# Substitutions in a nanobody directed at a DUF5753 protein

The target was a DUF5753 domain-containing protein from Bradyrhizobium. Its site combined nonpolar residues (F22, M74, A78, W83, I91), a loop glycine (G82), a histidine (H94) and charged residues, including R21, D44, R46, D47 and R92.

Target sequence: MIIECFGGGIVRLGEPLDFRRFKLVLHADAAPGTEAWPGITLLDDRDALVSIDLVPTLAGRPDDAGWDQRYAEMVDKAREHGWIDAERHAIRAHVERMS

The binder was a 119-residue nanobody with three binding loops, CDR1 to CDR3.

Starting sequence: EVQLVESGGGLVKPGGSLRLSCAASGFTLGNYGMAWFRQAPGKEREFVSKINIKGKTDYADSVKGRFTISRDNAKNSLYLQMNSLRAEDTAVYYCARAKPWREDDYDIWGQGTLVTVSS

This is the structural model for those sequences.
């Protein structure tokens, strides 16, 4: 599952049926030094926090039966591995920059 | 400004002990899986040990029972206690930060510390 950040504060959900991976992609028009994406915190140039509640609201979320349950299960698995920031209610993601 | 800096390497006789340290700056070490790797002259870098966020440890077969990985979240540091050292343990030792969701994929590496085991 990919959280895709674009210029102008636009966020989309990519690969929405892949519940085994989670990363954030900064697209070439994204300018993290001068703009922000609501529900996303850039911790460093390689790491971010993504709000658990943001993800189901994103464009690209499929209208697939059972998606919400599979997403909840993905979050539970992430918690078991320590990839959840409980205080911020967020998922830890590696950051990749598209050129 | 995210960095890993290894220290504690040196010259030691076979059967001796060393403790390696890895200081993290610019991030909270306890939020990540961490690992030690080593590279001997003319060889590929090899896995030594890892510790996940929950404290579960794993070791290469060649070091099990001799090496112990640990961390101190208050000091933001990773350690490798090396006992019963052998000549084949001679290498540059590196610490590394694991990516979330991608076990065995590492995005930050230290510069390394040299361990020489010699009579």

Numbering is sequential along each chain and follows no antibody scheme. All structures and effects came from computational predictions, and none was measured. Each candidate was made from and compared with the parent sequence, meaning the best design up to that point, and only improvements were carried forward.

## CDR3 and CDR1 at the target's basic residues

For W to I at position 101 with R to K at position 102, both in CDR3, predicted binding was far lower. The binder's W101 had lain against the target's R20, R21, F22, M74, A78, W83 and I91 and hydrogen-bonded to the backbone of R92. Its neighbour R102 had sat near the like charge of target K23. The candidate could not be placed reliably, so the cause was uncertain, although isoleucine would offer this pocket much less surface and lysine would retain the positive charge.

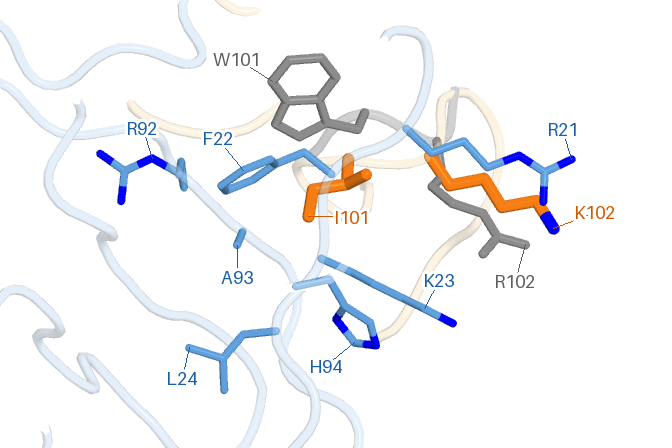
W to I at 101 and R to K at 102, overlaid on the parent's pose near target F22, K23 and R92, with old side chains gray, new ones orange and target residues blue. Dashes in these pictures mark polar contacts in a single prediction; the description keeps to bonds found in a majority of the models.

Substituting N to D at position 31 and R to E at position 102 improved predicted binding. In CDR1, D31 kept the asparagine's contact with target R92 and added a salt bridge to it. E102 only grazed target R21, but the positive charge near K23 was gone. Both substitutions plausibly suited these basic surroundings, and their shares could not be separated. This candidate became the parent sequence.

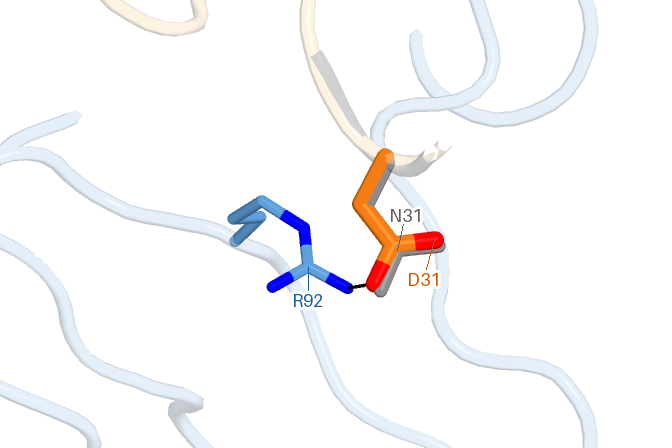
N to D at position 31, beside target R92.

With F to W at position 27 and E back to R at position 102, predicted binding moved downward. Either aromatic residue at 27, in CDR1, merely brushed target D44, whereas R102 brought a positive charge close to target R21. Elsewhere, binder Y32 gained a hydrogen bond to target R92, and binder D107 lost its hold on target H94. Repulsion at 102 was a reasonable explanation, though not an isolated one.

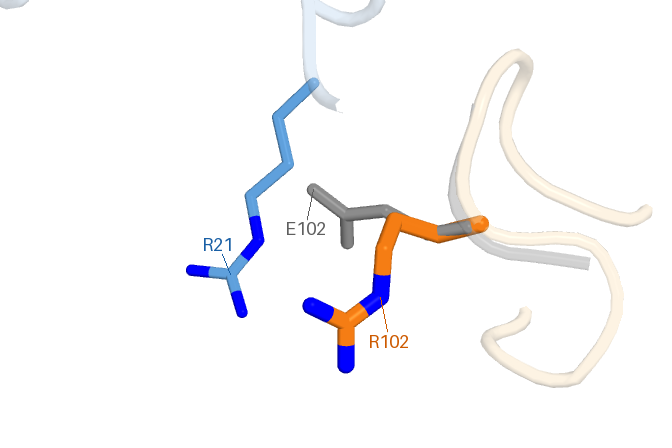
E to R at position 102, beside target R21.

## CDR2 and CDR3 around target G82 and W83

Benchmarked against the parent sequence, I to N at position 53 ranked lower for predicted binding. This CDR2 isoleucine had rested on target G82. Asparagine kept that contact and added a hydrogen bond to the glycine's backbone. The new bond may not have repaid the cost of drawing a polar amide out of water.

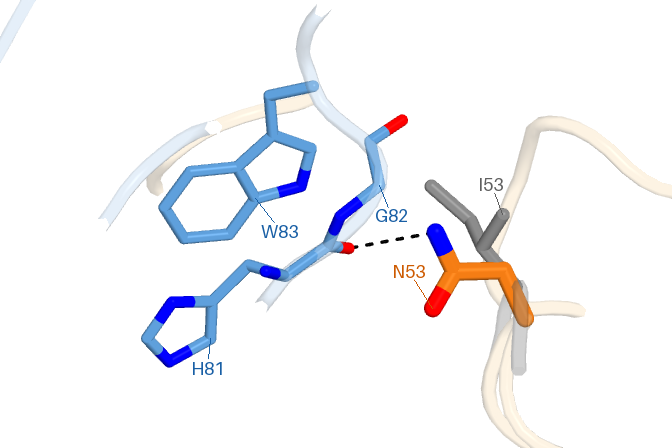
I to N at position 53, with target H81, G82 and W83.

D to A at position 31 with P to R at position 100 was predicted to leave the nanobody binding far less tightly. A31 lost the salt bridge and hardly reached target R92, and binder Y32 also lost its packing there. In CDR3, P100 had fitted against target W83, R92, A93 and H94. Arginine retained only the contact with R92, a like charge, although it formed a salt bridge with target D47. The combined losses apparently outweighed that gain.

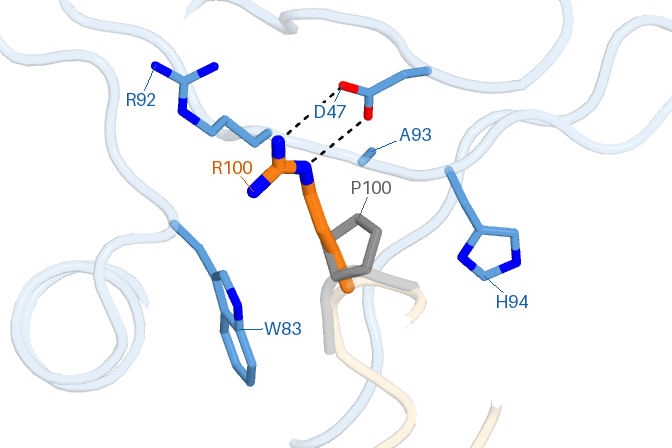
P to R at position 100, with target D47, W83, R92, A93 and H94.

When K to R at position 54 and W to Q at position 101 were applied, modelled binding weakened. In CDR2, K54 had only skimmed target residues 79 to 82, and arginine made hydrogen bonds to the backbone of R79 and E80. Q101 preserved the bond to the target's R92 backbone but packed against only F22 and W83, while binder P100 lost contact with W83. Reduced packing in the pocket was the likelier cause.

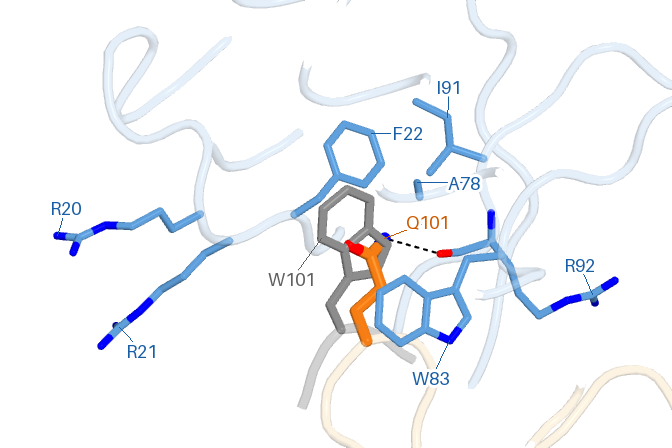
W to Q at position 101, among target residues including F22, W83 and R92.

## The ends of CDR3, the pocket and its rim

For R to W at position 97 with D to A at position 107, predicted binding was much lower. These residues lay near opposite ends of CDR3, where R97 had formed a salt bridge with target D44, and D107 had touched target R46 and hydrogen-bonded to H94. No dependable complex emerged. Tryptophan could not supply the charge, nor alanine a side-chain hydrogen bond, but neither loss was tested alone here.

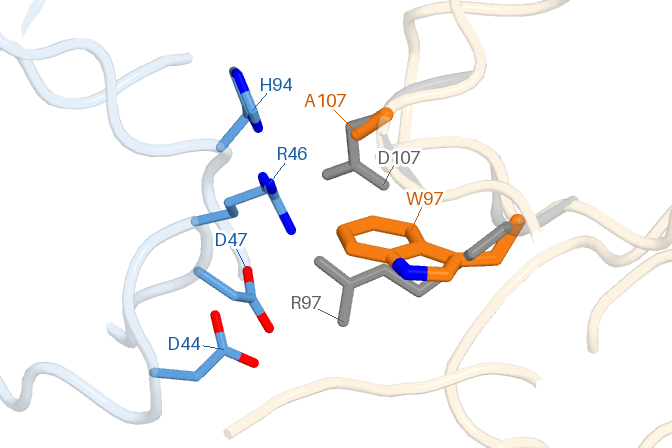
R to W at 97 and D to A at 107, overlaid on the parent's pose near target D44, R46, D47 and H94.

The single substitution W to F at position 101 impaired predicted binding. Phenylalanine still met target R21, F22, A78, W83 and I91, but it no longer reached R20 or M74 and had no ring NH to donate to the R92 backbone. An aromatic ring alone thus seemed insufficient to replace tryptophan's combination of size and hydrogen bonding.

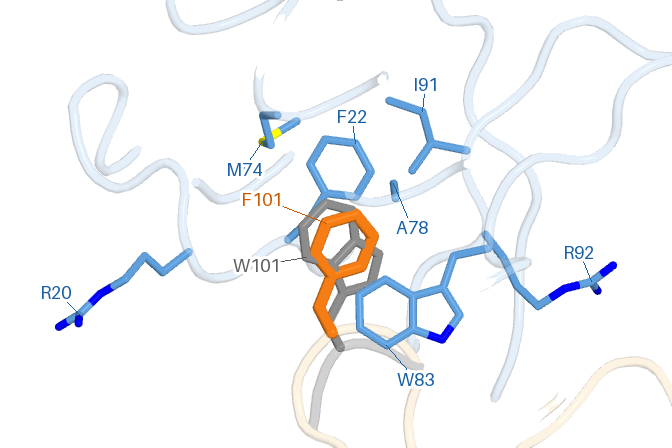
W to F at position 101, with target R20, F22, M74, A78, W83, I91 and R92.

With R to Q at position 97 and E to M at position 102, predicted binding fell steeply. Glutamine removed the charge that had paired with target D44, and methionine replaced an acid lying at the fringe of target R21. The binder's position was too uncertain to assign new contacts. Loss of the salt bridge may have mattered more, since E102 had made so little contact.

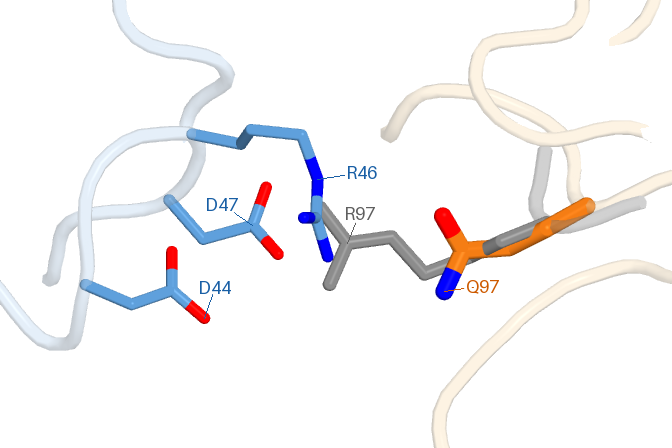
R to Q at position 97, with target D44, R46 and D47.

Compared with the parent sequence, K to N at position 54 ranked about equally for predicted binding. Asparagine exchanged the lysine's glancing contacts for a hydrogen bond to the backbone of target E80. At this peripheral position, such a bond was perhaps worth little more than one to water. The parent sequence kept K54.

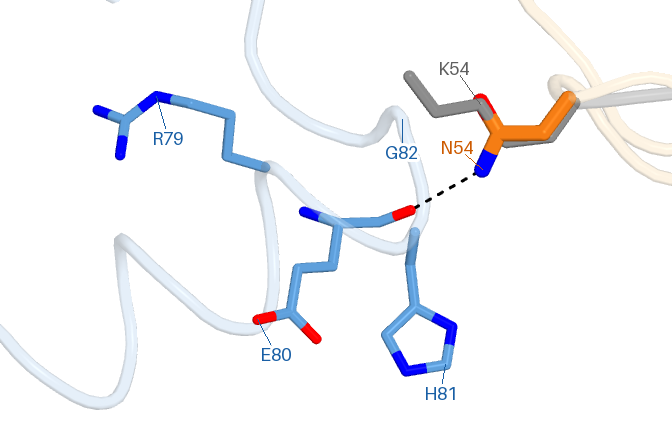
K to N at position 54, with target R79, E80, H81 and G82.

## CDR3 at target H94 and R46

K to H at position 99 was expected to leave the nanobody bound much less tightly. Lysine had lain against target H94, and histidine kept that contact while adding a hydrogen bond. Meanwhile, binder D107 lost its own hydrogen bond to H94. This exchange did not readily explain so large a decline.

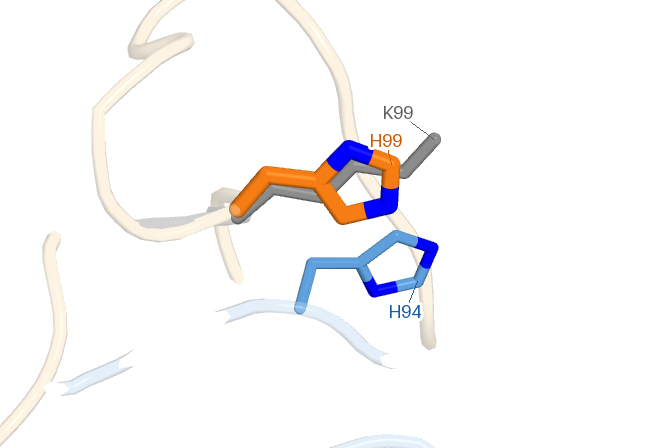
K to H at position 99, beside target H94.

When D to S at position 107 was applied, computed binding strengthened. Serine gave up the aspartate's packing on target R46 and H94 and its bond to H94, and instead hydrogen-bonded to R46 through its own backbone. Binder Y32 also stopped packing against target R92. The contacts alone did not account for the gain, but removing a negative charge from the neighbourhood of target D47 may have helped. S107 was carried forward.

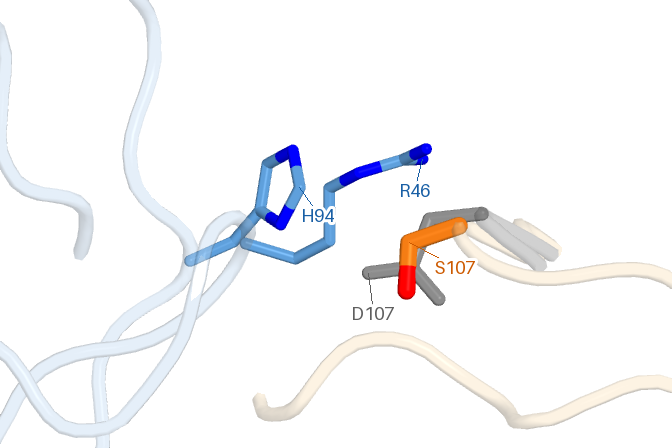
D to S at position 107, with target R46 and H94.

## The G82 loop and the acidic patch

For I to P at position 53 with E to P at position 103, predicted binding was higher. Each proline kept its predecessor's contact, P53 with target G82 and P103, in CDR3, with target W83. Binder K54 also settled against G82. Because proline restricts the backbone, one or both loops may have been held closer to their bound shape. Both substitutions entered the parent sequence.

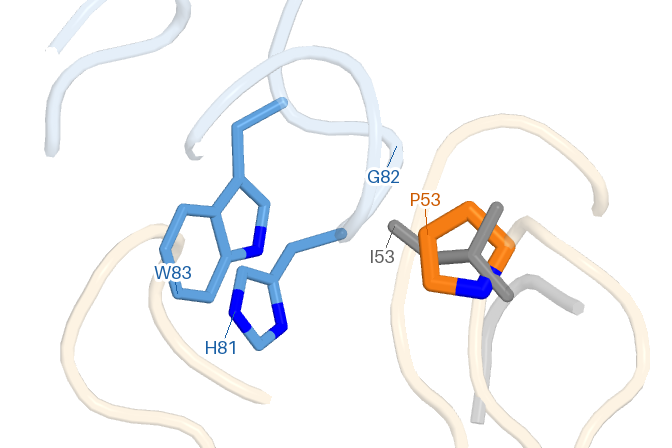
I to P at position 53, with target H81, G82 and W83.

Substituting Y to F at position 32 and R to P at position 97 severely impaired predicted binding. In the parent sequence, Y32 of CDR1 leaned on target D47, and R97 now formed salt bridges with both D44 and D47. The candidate had no trustworthy placement. Proline removed the charge facing this acidic patch and may have distorted the base of CDR3, although a role for the missing tyrosine hydroxyl could not be excluded.

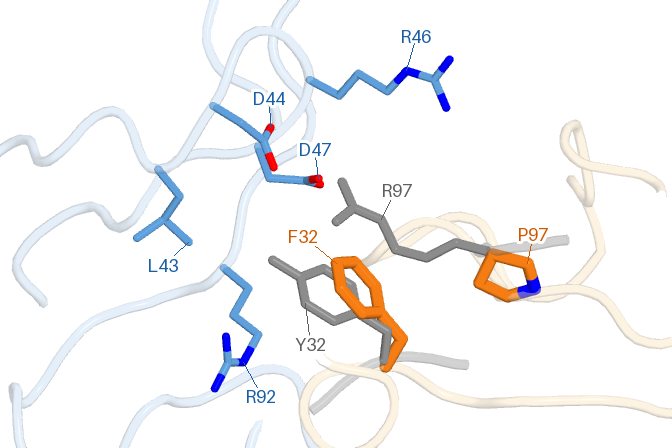
Y to F at 32 and R to P at 97, with target L43, D44, R46, D47 and R92.

With P to S at position 53 and S back to D at position 107, predicted binding declined. S53 traded packing on target G82 for a hydrogen bond to its backbone. D107 kept the backbone bond to target R46 and regained packing on R46 and H94, but sat near the like charge of D47, to which binder Y32 gained a hydrogen bond. The result agreed with the earlier single substitutions, which had disfavored a polar residue at 53 and an acid at 107.

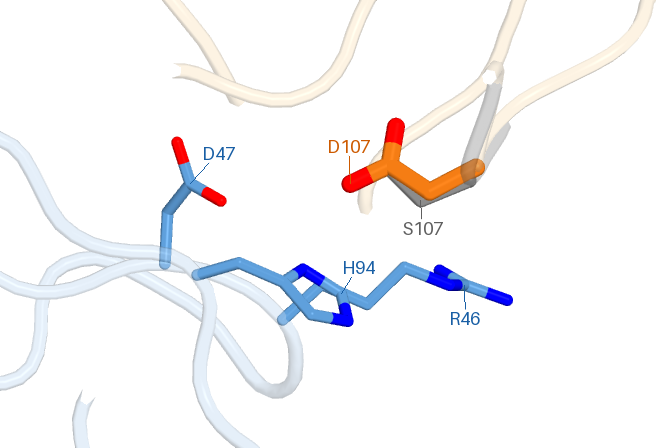
S to D at position 107, with target R46, D47 and H94.

Against the parent sequence, W to I at position 101 with S to Q at position 107 ranked far lower for predicted binding. Isoleucine touched only F22 and W83 in the target's pocket and lost the bond to the R92 backbone. Q107 replaced the serine's backbone bond with packing on target R46 and a hydrogen bond to D47, while binder Y32 gained contacts with D47 and R92. These additions seemingly could not offset an underfilled pocket.

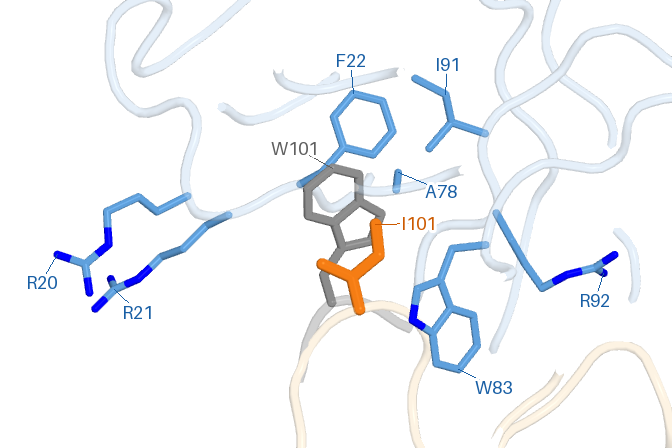
W to I at position 101, among target residues including F22, W83 and R92.

R to N at position 97 was predicted to leave the nanobody binding less tightly. The salt bridges to target D44 and D47 gave way to a hydrogen bond with R46. Binder Y32 and S107 picked up contacts, whereas P100 lost its packing on target W83. As a single substitution, this gave the most direct evidence that the acidic patch favored a long, positive side chain.

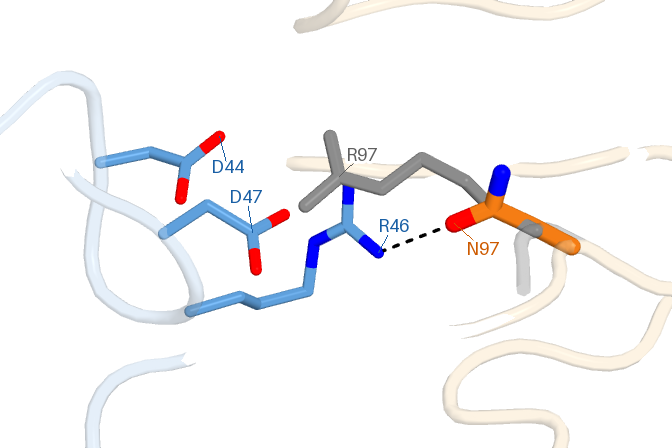
R to N at position 97, with target D44, R46 and D47.

## The surface around target R92

When D to L at position 31 and P to V at position 100 were applied, modelled binding weakened greatly. Leucine still touched target R92 but could not form the salt bridge. Valine kept the proline's contacts with target W83, R92, A93 and H94, losing only the contact that P100 by then made with D47. Elsewhere, binder Y32 gained a hydrogen bond to D47, E102 gained a salt bridge with target R21, and K54 came away from target G82. The lost charge pair and a less constrained CDR3 could both have contributed.

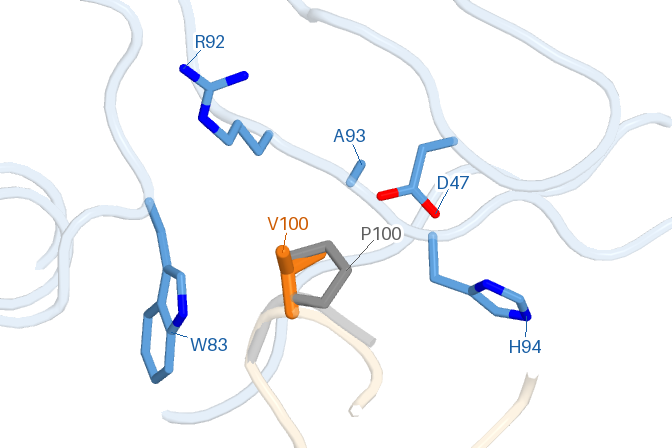
P to V at position 100, with target D47, W83, R92, A93 and H94.

For D to L at position 31 with P back to I at position 53, predicted binding was lower. L31 remained against target R92 and I53 against target G82, so the only contact lost was the salt bridge to R92. This supported a role for the acid at 31, although removing the proline may also have carried a cost.

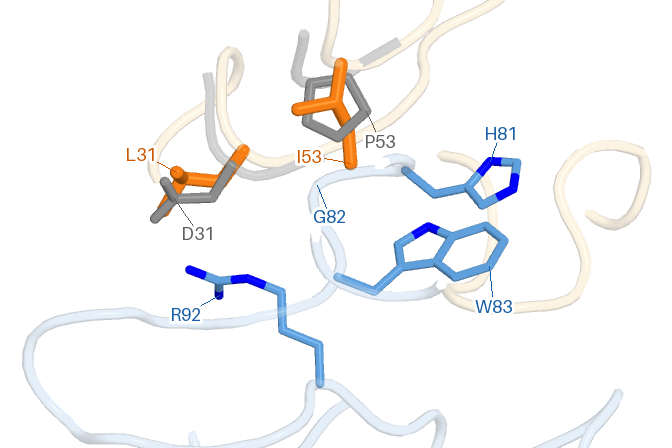
D to L at 31 and P to I at 53, with target H81, G82, W83 and R92.

## The interface as a whole

The best design carried N to D at position 31, I to P at 53, R to E at 102, E to P at 103 and D to S at 107. Its predicted binding was far better than that of the starting sequence, and its interface was modelled with confidence.

Final sequence: EVQLVESGGGLVKPGGSLRLSCAASGFTLGDYGMAWFRQAPGKEREFVSKINPKGKTDYADSVKGRFTISRDNAKNSLYLQMNSLRAEDTAVYYCARAKPWEPDDYSIWGQGTLVTVSS

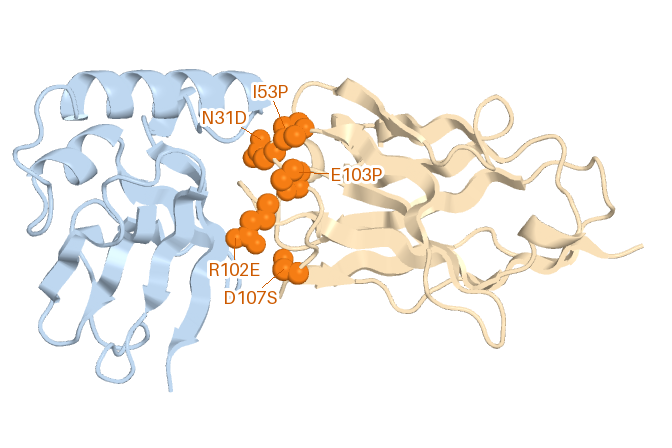
The whole final complex, with the target pale blue, the binder pale orange and side chains that differ from the start as orange spheres.

The predictions favored an interface carried mainly by the binder's CDR3. Single substitutions supported tryptophan at 101, filling the pocket around target F22 and W83 and bonding to the R92 backbone, and arginine at 97, pairing with target D44 and D47. They also favored lysine over histidine at 99 and serine over aspartate at 107. Paired substitutions pointed, less directly, to an acid at 31 facing target R92, glutamate rather than a basic residue at 102, and prolines at 53, 100 and 103 along the surface around target G82 and W83.

The predictions argued against smaller side chains at 101, loss of charge at 97 or 31, polar residues at 53, and like charges near target R21, K23, D47 or R92. An added hydrogen bond at 53, 54 or 99 brought no predicted gain. Overall, they favored a well-filled pocket, complementary charges and, probably, constrained loops.